Nanobody mutations against a Dabb family protein from Mycobacteriales

Target, the Dabb family protein: TSHTPPPARHQGAPSPAGYAEPARIYRALLVAVDPRTDPAQVATFESETAAMPDYIHTIGASQLSRDDSGSGWTHVWEQEFTDLDGLTGPYMTHPYHWAHIDRWFDPERGSKIVTRLCHSFGALAWPVLPAT

Starting nanobody, numbered sequentially along the chain: QVQLQESGGGLVQAGGSLRLSCAASGSTLLILAMGWYRQAPGKEREFVAGIDRGGRTKYADSVKGRFTISRDNDTVYLQMNSLKPEDTAVYYCAAGYSDFGFDASWFDYWGQGTQVTVSS

Co-folded model of the target and the binder:
């Protein structure tokens, strides 16, 4: 089944715990990998993507799941970042991102196997994904 | 929703310079990439330059060393120096939510375009 992203409206709202709580940035990506892609390449994409938190410490949580529903989306990729600066700074500038992730999305960097993306973002008062 | 407004196009002689601007408005907080594409009559749209919020920039080989992309808040600029007749095209601003490079398919929003004409 297609994995529906969380509501984008979960941001900064007071919780029972108070007003000034840390806000995490949640991102859900629906990912379409070209179905003609060699399964070994798909497995490498999955393995390299799952390993991102080992290198990029502003990723607070990361989960990649397959979608077998026939919807046309092949994966759901959910991430939590410590804050917006953690997304736009260490995450986007990290050599692991460029060397091992961009290759799947950018034909200049490698074999572009991802053909479509659908993004959703939200702000969270607390973590919602299992820690990595 | 994001809207993009280009400006700065016009007529210029070869060797001259122009500066294009593109202002993004609306829900722009998570626009992670912006860039410029161009399309000359009878040709396919082609990548010119891109910039993301991580500071990564990329240029088409045909413009490297002559064009510079930069960003100030929600506005992206393209400084075009040493212009050639081959640079004549409609220039389109693009913006997207993706952090995975500047392929056209990763841009979610496109401007209406601004004409650049370089005379010999």
């Amino acid at each position: 089944t297609s994995h529906t992203p969380p509501p984008a409206r979960h941001q900064g709202a007071p919780s029972p715990a108070g007003y000034a709580e840390p806000a995490r940035i949640y991102r859900a990506l629906l990912v379409a990998v070209d179905p003609r892609t060699d399964p070994a390449q798909v497995a490498t994409f999955e393995s390299e993507t799952a390993a991102m938190p080992d290198y990029i410490h502003t990723i607070g949580a990361s989960q990649l799941s397959r979608d077998d529903s026939g919807s046309g989306w092949t994966h759901v990729w959910e991430q939590e970042f410590t804050d917006l600066d953690g997304l736009t700074g260490p995450y986007m500038t990290h050599p692991y991102h460029w060397a091992h992730i961009d290759r799947w999305f950018d034909p200049e960097r490698g074999s572009k196997i991802v053909t479509r993306l659908c993004h959703s973002f939200g702000a969270l008062a607390w973590p919602v994904l299992p820690a990595t | 929703q994001v809207q993009l407004q280009e400006s700065g196009g016009g007529l210029v002689q070869a060797g001259g310079s122009l500066r294009l601007s593109c202002a993004a408005s609306g829900s722009t907080l998570l626009i992670l990439a912006m860039g410029w594409y161009r399309q000359a009559p009878g040709k396919e749209r082609e990548f010119v330059a891109g910039i993301d919020r991580g500071g990564r920039t990329k240029y088409a080989d045909s413009v490297k060393g002559r064009f510079t992309i930069s960003r100030d808040n929600d506005t992206v600029y393209l400084q075009m120096n040493s212009l050639k007749p081959e640079d004549t095209a409609v220039y389109y601003c693009a913006a997207g939510y993706s952090d995975f490079g500047f392929d056209a398919s990763w841009f979610d929003y496109w401007g209406q375009g601004t004409q650049v004409t370089v005379s010999s």

All structures and binding outcomes here are predictions, and none has been checked by experiment.

What does L32E+R53A+S98G do to the starting nanobody?

Result: Computed binding goes down sharply. L32 and R53 lay against target M92 and T88, whereas the mutant cannot be placed reliably. A charge beside methionine may be unfavorable, but there are no new contacts to judge by.

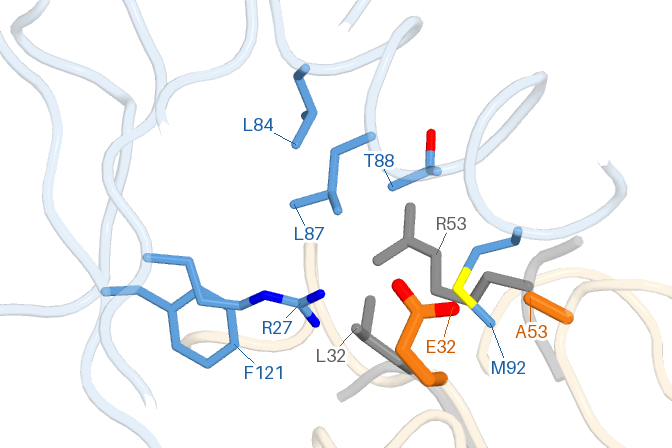
L32E and R53A near target T88 and M92, with old side chains gray, new ones orange and target residues blue. Throughout, dashed lines are the polar contacts of just the one model drawn; the text goes by what most predictions agree on, which may be fewer bonds.

How does L29Y+R56D+D99H compare with the same parent sequence?

Result: It ranks far worse. Two salt bridges disappear, from R56 to target D102 and from D99 to target R27, which probably outweighs the hydrogen bond H99 keeps with target H97. Y29 only grazes the target.

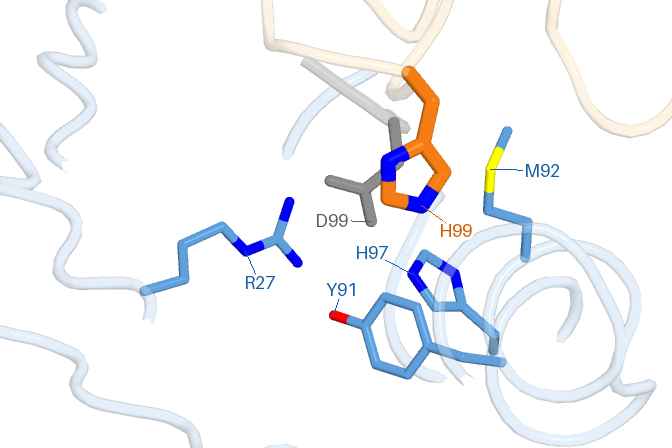
D99H among target R27, Y91, M92 and H97.

What follows from L30M+K58R?

Result: A predicted gain, and this mutant becomes the parent sequence. The longer, flexible M30 keeps target F121 and also reaches L84. R58 trades lysine's salt bridge with target E108 for one with D106, while still touching E108. Either mutation could be responsible.

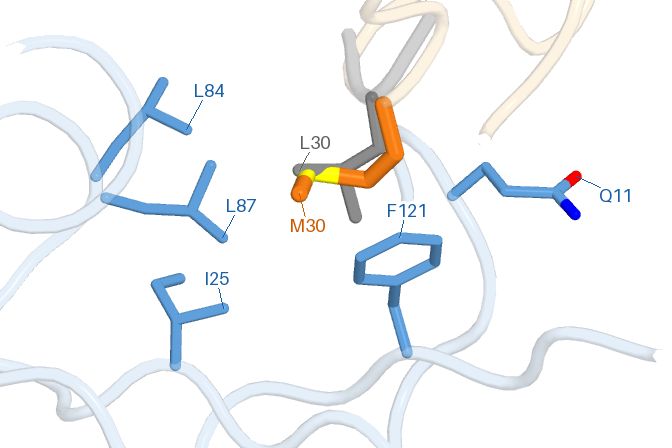
L30M beside target L84, L87 and F121.

How does Y97L+S98Q+W106Y fare?

Result: The predicted loss is large. L97 keeps its packing but lacks the backbone hydrogen bond to target H119, and Q98 remains marginal. Y106 hydrogen-bonds to the target backbone yet no longer packs against V114, T115 or R116, suggesting that tryptophan's breadth matters.

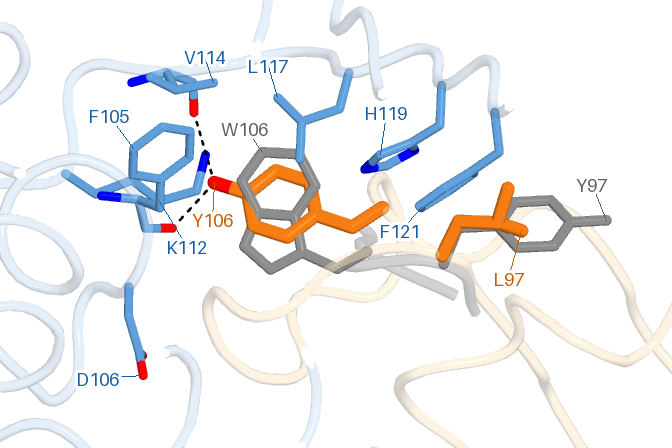
W106Y and Y97L with target F105, L117, H119 and F121.

Where does M30L+R58K+W106F rank?

Result: Far below the parent sequence. Both earlier mutations are undone, and F106 touches only target L117, with no ring NH to donate to the backbone of target F105. The reversions and the smaller ring may share the blame.

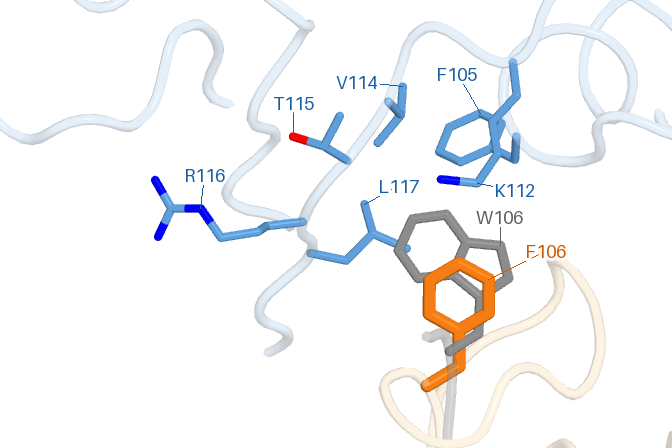
W106F beside target F105, K112 and L117.

What is the effect of L32I+D52S+S98D?

Result: Computed binding falls steeply. I32 still touches target M92, S52 leaves it, and D98 gains a salt bridge with target R27. However, the nanobody shifts and its R56 loses target D102, so the new ion pair may come at the expense of the overall fit.

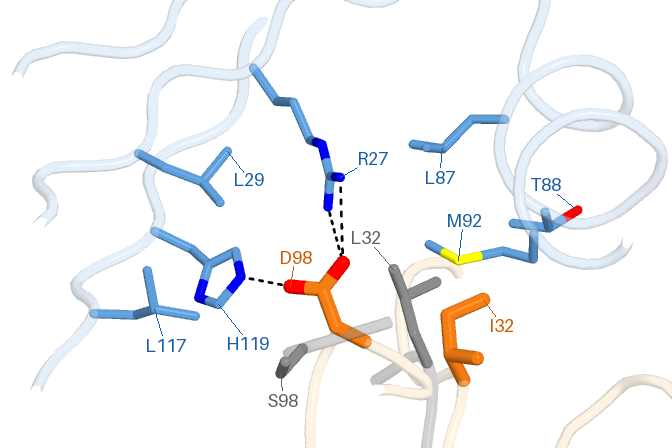
L32I and S98D with target R27, T88, M92 and H119.

Which way does D52P+R58Q move computed binding?

Result: It goes down. P52 scarcely reaches target M92, and neutral Q58 replaces the salt bridge to target D106 with a hydrogen bond to target R109. Binder R56 also loses its bridge, so weaker charge pairing is a plausible cause.

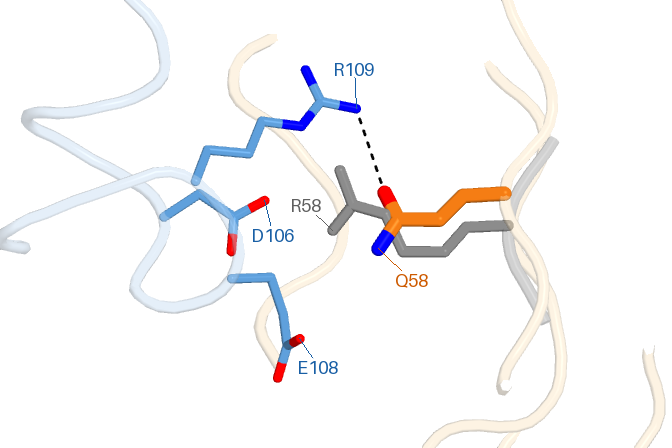
R58Q near target D106, E108 and R109.

What happens with G54E+G101K?

Result: A large predicted loss. The glycines lay at the edge of contact, G54 by target T88, M92 and T93, and G101 by target D106. Long charged side chains may crowd these spots or distort the loops, but the mutant has no dependable pose to confirm this.

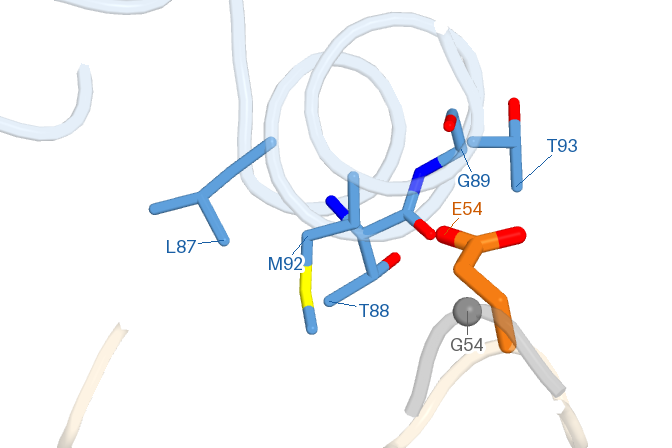
G54E laid onto the parent sequence's pose, near target T88, M92 and T93.

How does L29Y+R56H+S105D compare?

Result: It ranks better and is carried forward as the parent sequence. Binder L29 only brushed target L84, whereas Y29 rests on target S15, P16 and F121. D105 turns a faint contact with target K112 into a salt bridge. Together these apparently outweigh the bridge to target D102 that is lost with R56.

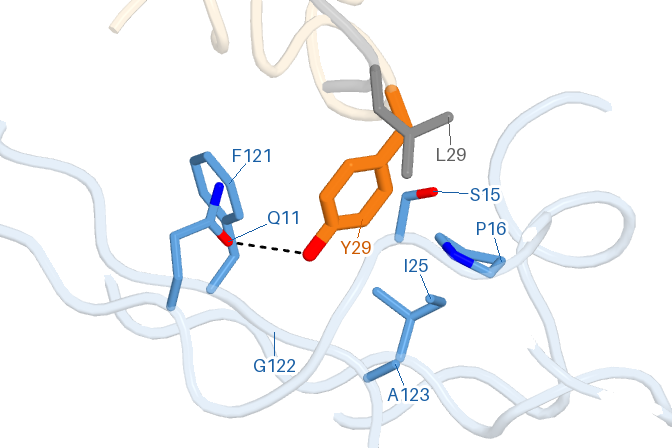
L29Y beside target S15, P16 and F121.

What does Y29Q+D52E+Y109E do to this parent sequence?

Result: Computed binding goes down. Q29 gives up the ring's packing and only skims target L84. E52 still touches target M92 and position 109 has no lasting contact either way, making Y29Q the likeliest cause.

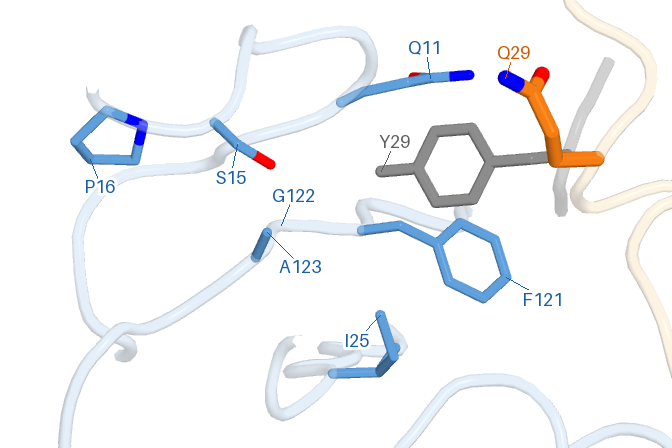
Y29Q near target S15, P16 and F121.

Where does M30I+L32P land?

Result: It ranks much worse. M30 spanned target I25, R27, L87 and F121, and I30 holds none of them. P32 keeps target M92 but loses L87. Isoleucine's shorter reach and proline's rigidity may both disturb CDR1, where Y29 also loses contacts.

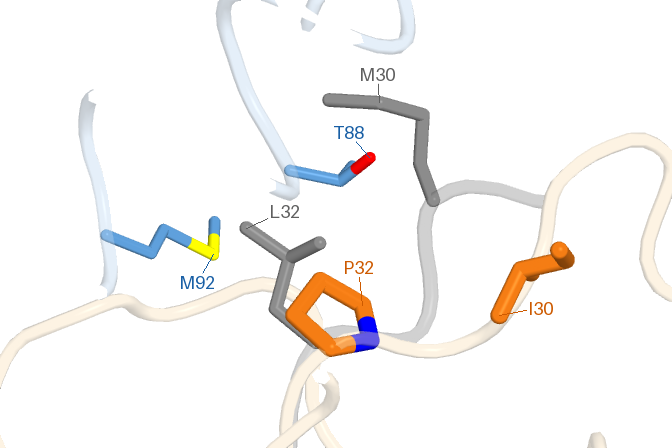
M30I and L32P near target T88 and M92, with the old binder laid onto the new pose.

What comes of G54I+R58Y+F100Y?

Result: A large predicted loss. I54 adds packing, but Y58 forfeits the bridge to target D106 and binder Y29 loses its packing. Y100 gains hydrogen bonds to target R27 and Y91 while losing L117. Its hydroxyl may suit this largely hydrophobic pocket poorly, though the effect is not isolated.

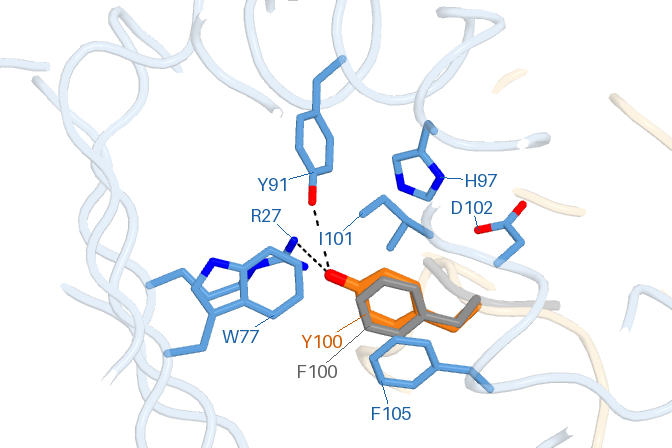
F100Y among target R27, W77, Y91 and F105.

How does computed binding respond to Y29Q+G101N?

Result: It drops a long way. Q29 exchanges the ring's contacts for target L84. N101 hydrogen-bonds to the backbone of target F105, while W106 loses its own bond there and D105 loses target K112. The added side chain seems to disrupt its CDR3 neighbors.

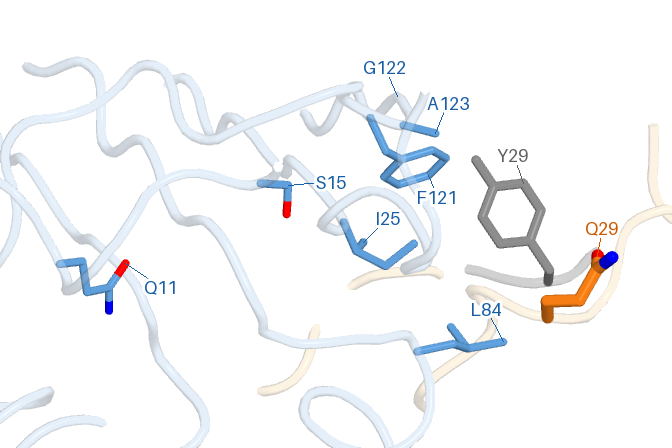
Y29Q with target S15, L84 and F121.

What about Y29W+G54T?

Result: Computed binding is essentially unchanged, and the parent sequence stays. W29 keeps target F121 and swaps S15 and P16 for I25, L84 and G122. T54 settles against target M92 and T93, while M30 loses target I25 and R27. Gains and losses may cancel.

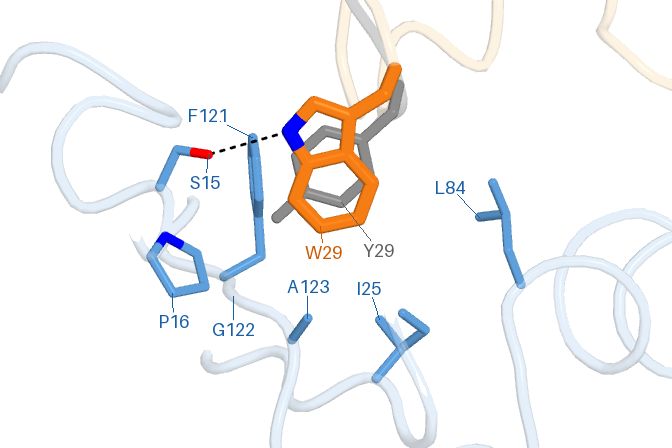
Y29W beside target I25, L84, F121 and G122.

How does Y29T+W106F rank?

Result: Worse than the parent sequence. T29 loses the tyrosine's packing. F106 retains most of tryptophan's contacts this time, but lacks target T115 and the hydrogen bond to target F105. Both smaller side chains may contribute.

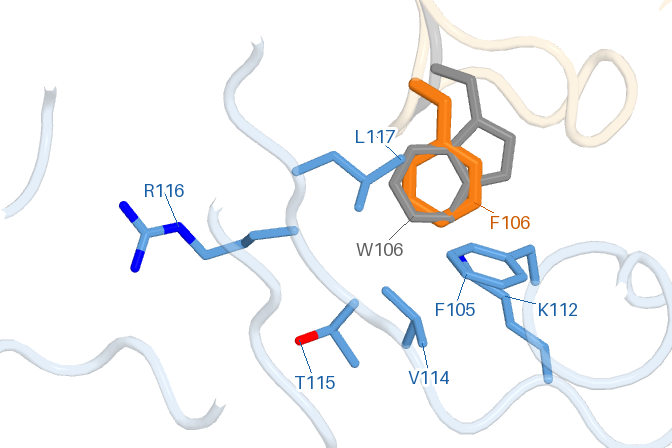
W106F with target F105, V114, T115 and R116.

What does S27G+G54N+D103S bring?

Result: A steep fall in computed binding. Position 27 stays out of steady contact, and N54 gains a hydrogen bond to the backbone of target T88. However, S103 loosens the contact with target P107, and Y29 slips off target S15 and P16. These modest changes do not fully explain the size of the loss.

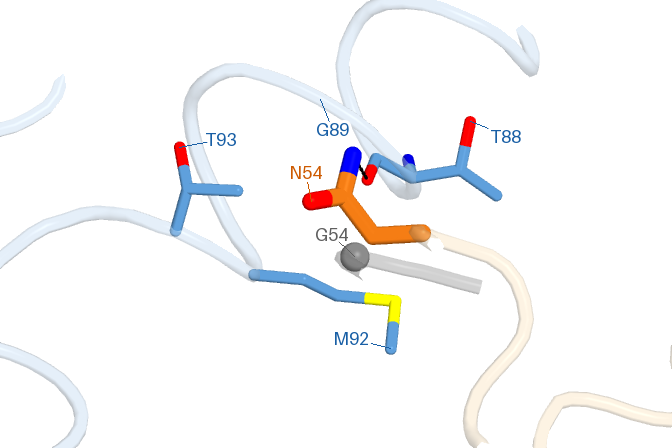
G54N near target T88, M92 and T93.

How does Y29L+H56S+D99G fare?

Result: It ranks far worse. G99 cannot make aspartate's salt bridge to target R27 or its hydrogen bonds to target Y91 and H97, probably the main cost. Binder L29 also keeps only target F121, while H56 had little contact to lose.

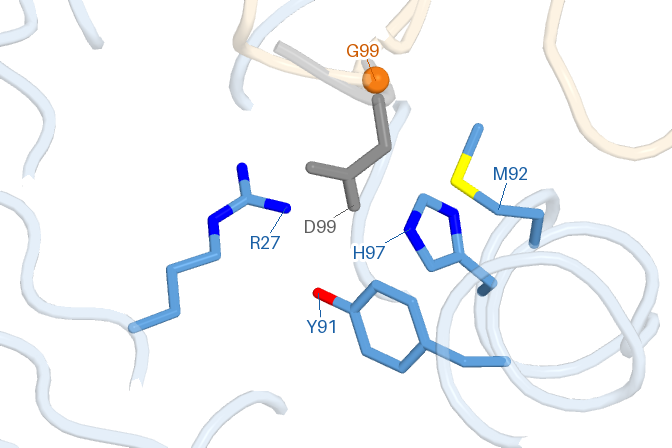
D99G among target R27, Y91, M92 and H97.

The best design overall carries L29Y+L30M+R56H+K58R+S105D, and its predicted binding is far better than that of the start, with a confidently modelled interface.

Final sequence: QVQLQESGGGLVQAGGSLRLSCAASGSTYMILAMGWYRQAPGKEREFVAGIDRGGHTRYADSVKGRFTISRDNDTVYLQMNSLKPEDTAVYYCAAGYSDFGFDADWFDYWGQGTQVTVSS

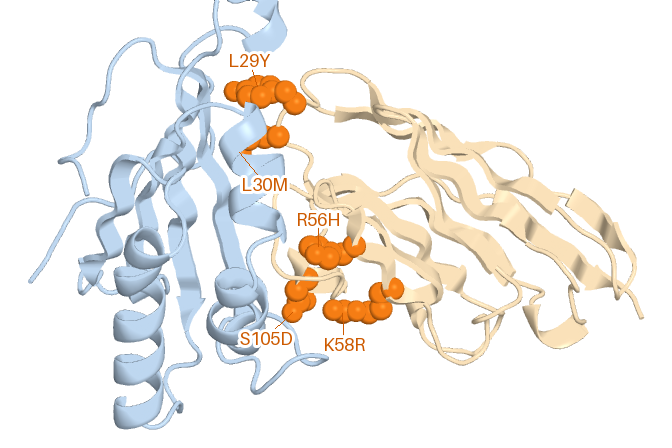
The final complex, with the target pale blue, the binder pale orange and side chains that differ from the start as orange spheres.

The predictions favor a binder anchored by CDR3, although every mutant combines mutations, so single-position preferences are inferences. D99 supplies a carboxylate for target R27, Y91 and H97. F100 puts a nonpolar ring among target L29, W77, I101 and F105. W106 covers target K112 and V114 through L117 and hydrogen-bonds to the backbone of target F105, while Y97 lies on target H119 and F121.

Around this core, the predictions favor a large aromatic at 29, flexible methionine at 30 and leucine at 32 against the target's hydrophobic surface. They also favor complementary charges, with R58 meeting target D106 and D105 meeting target K112. They argue against removing the charge at 58 or 99, shrinking W106, placing proline or a charge at 32, and enlarging G101. New hydrogen bonds or salt bridges are best avoided when they displace the contacts already carrying the interface.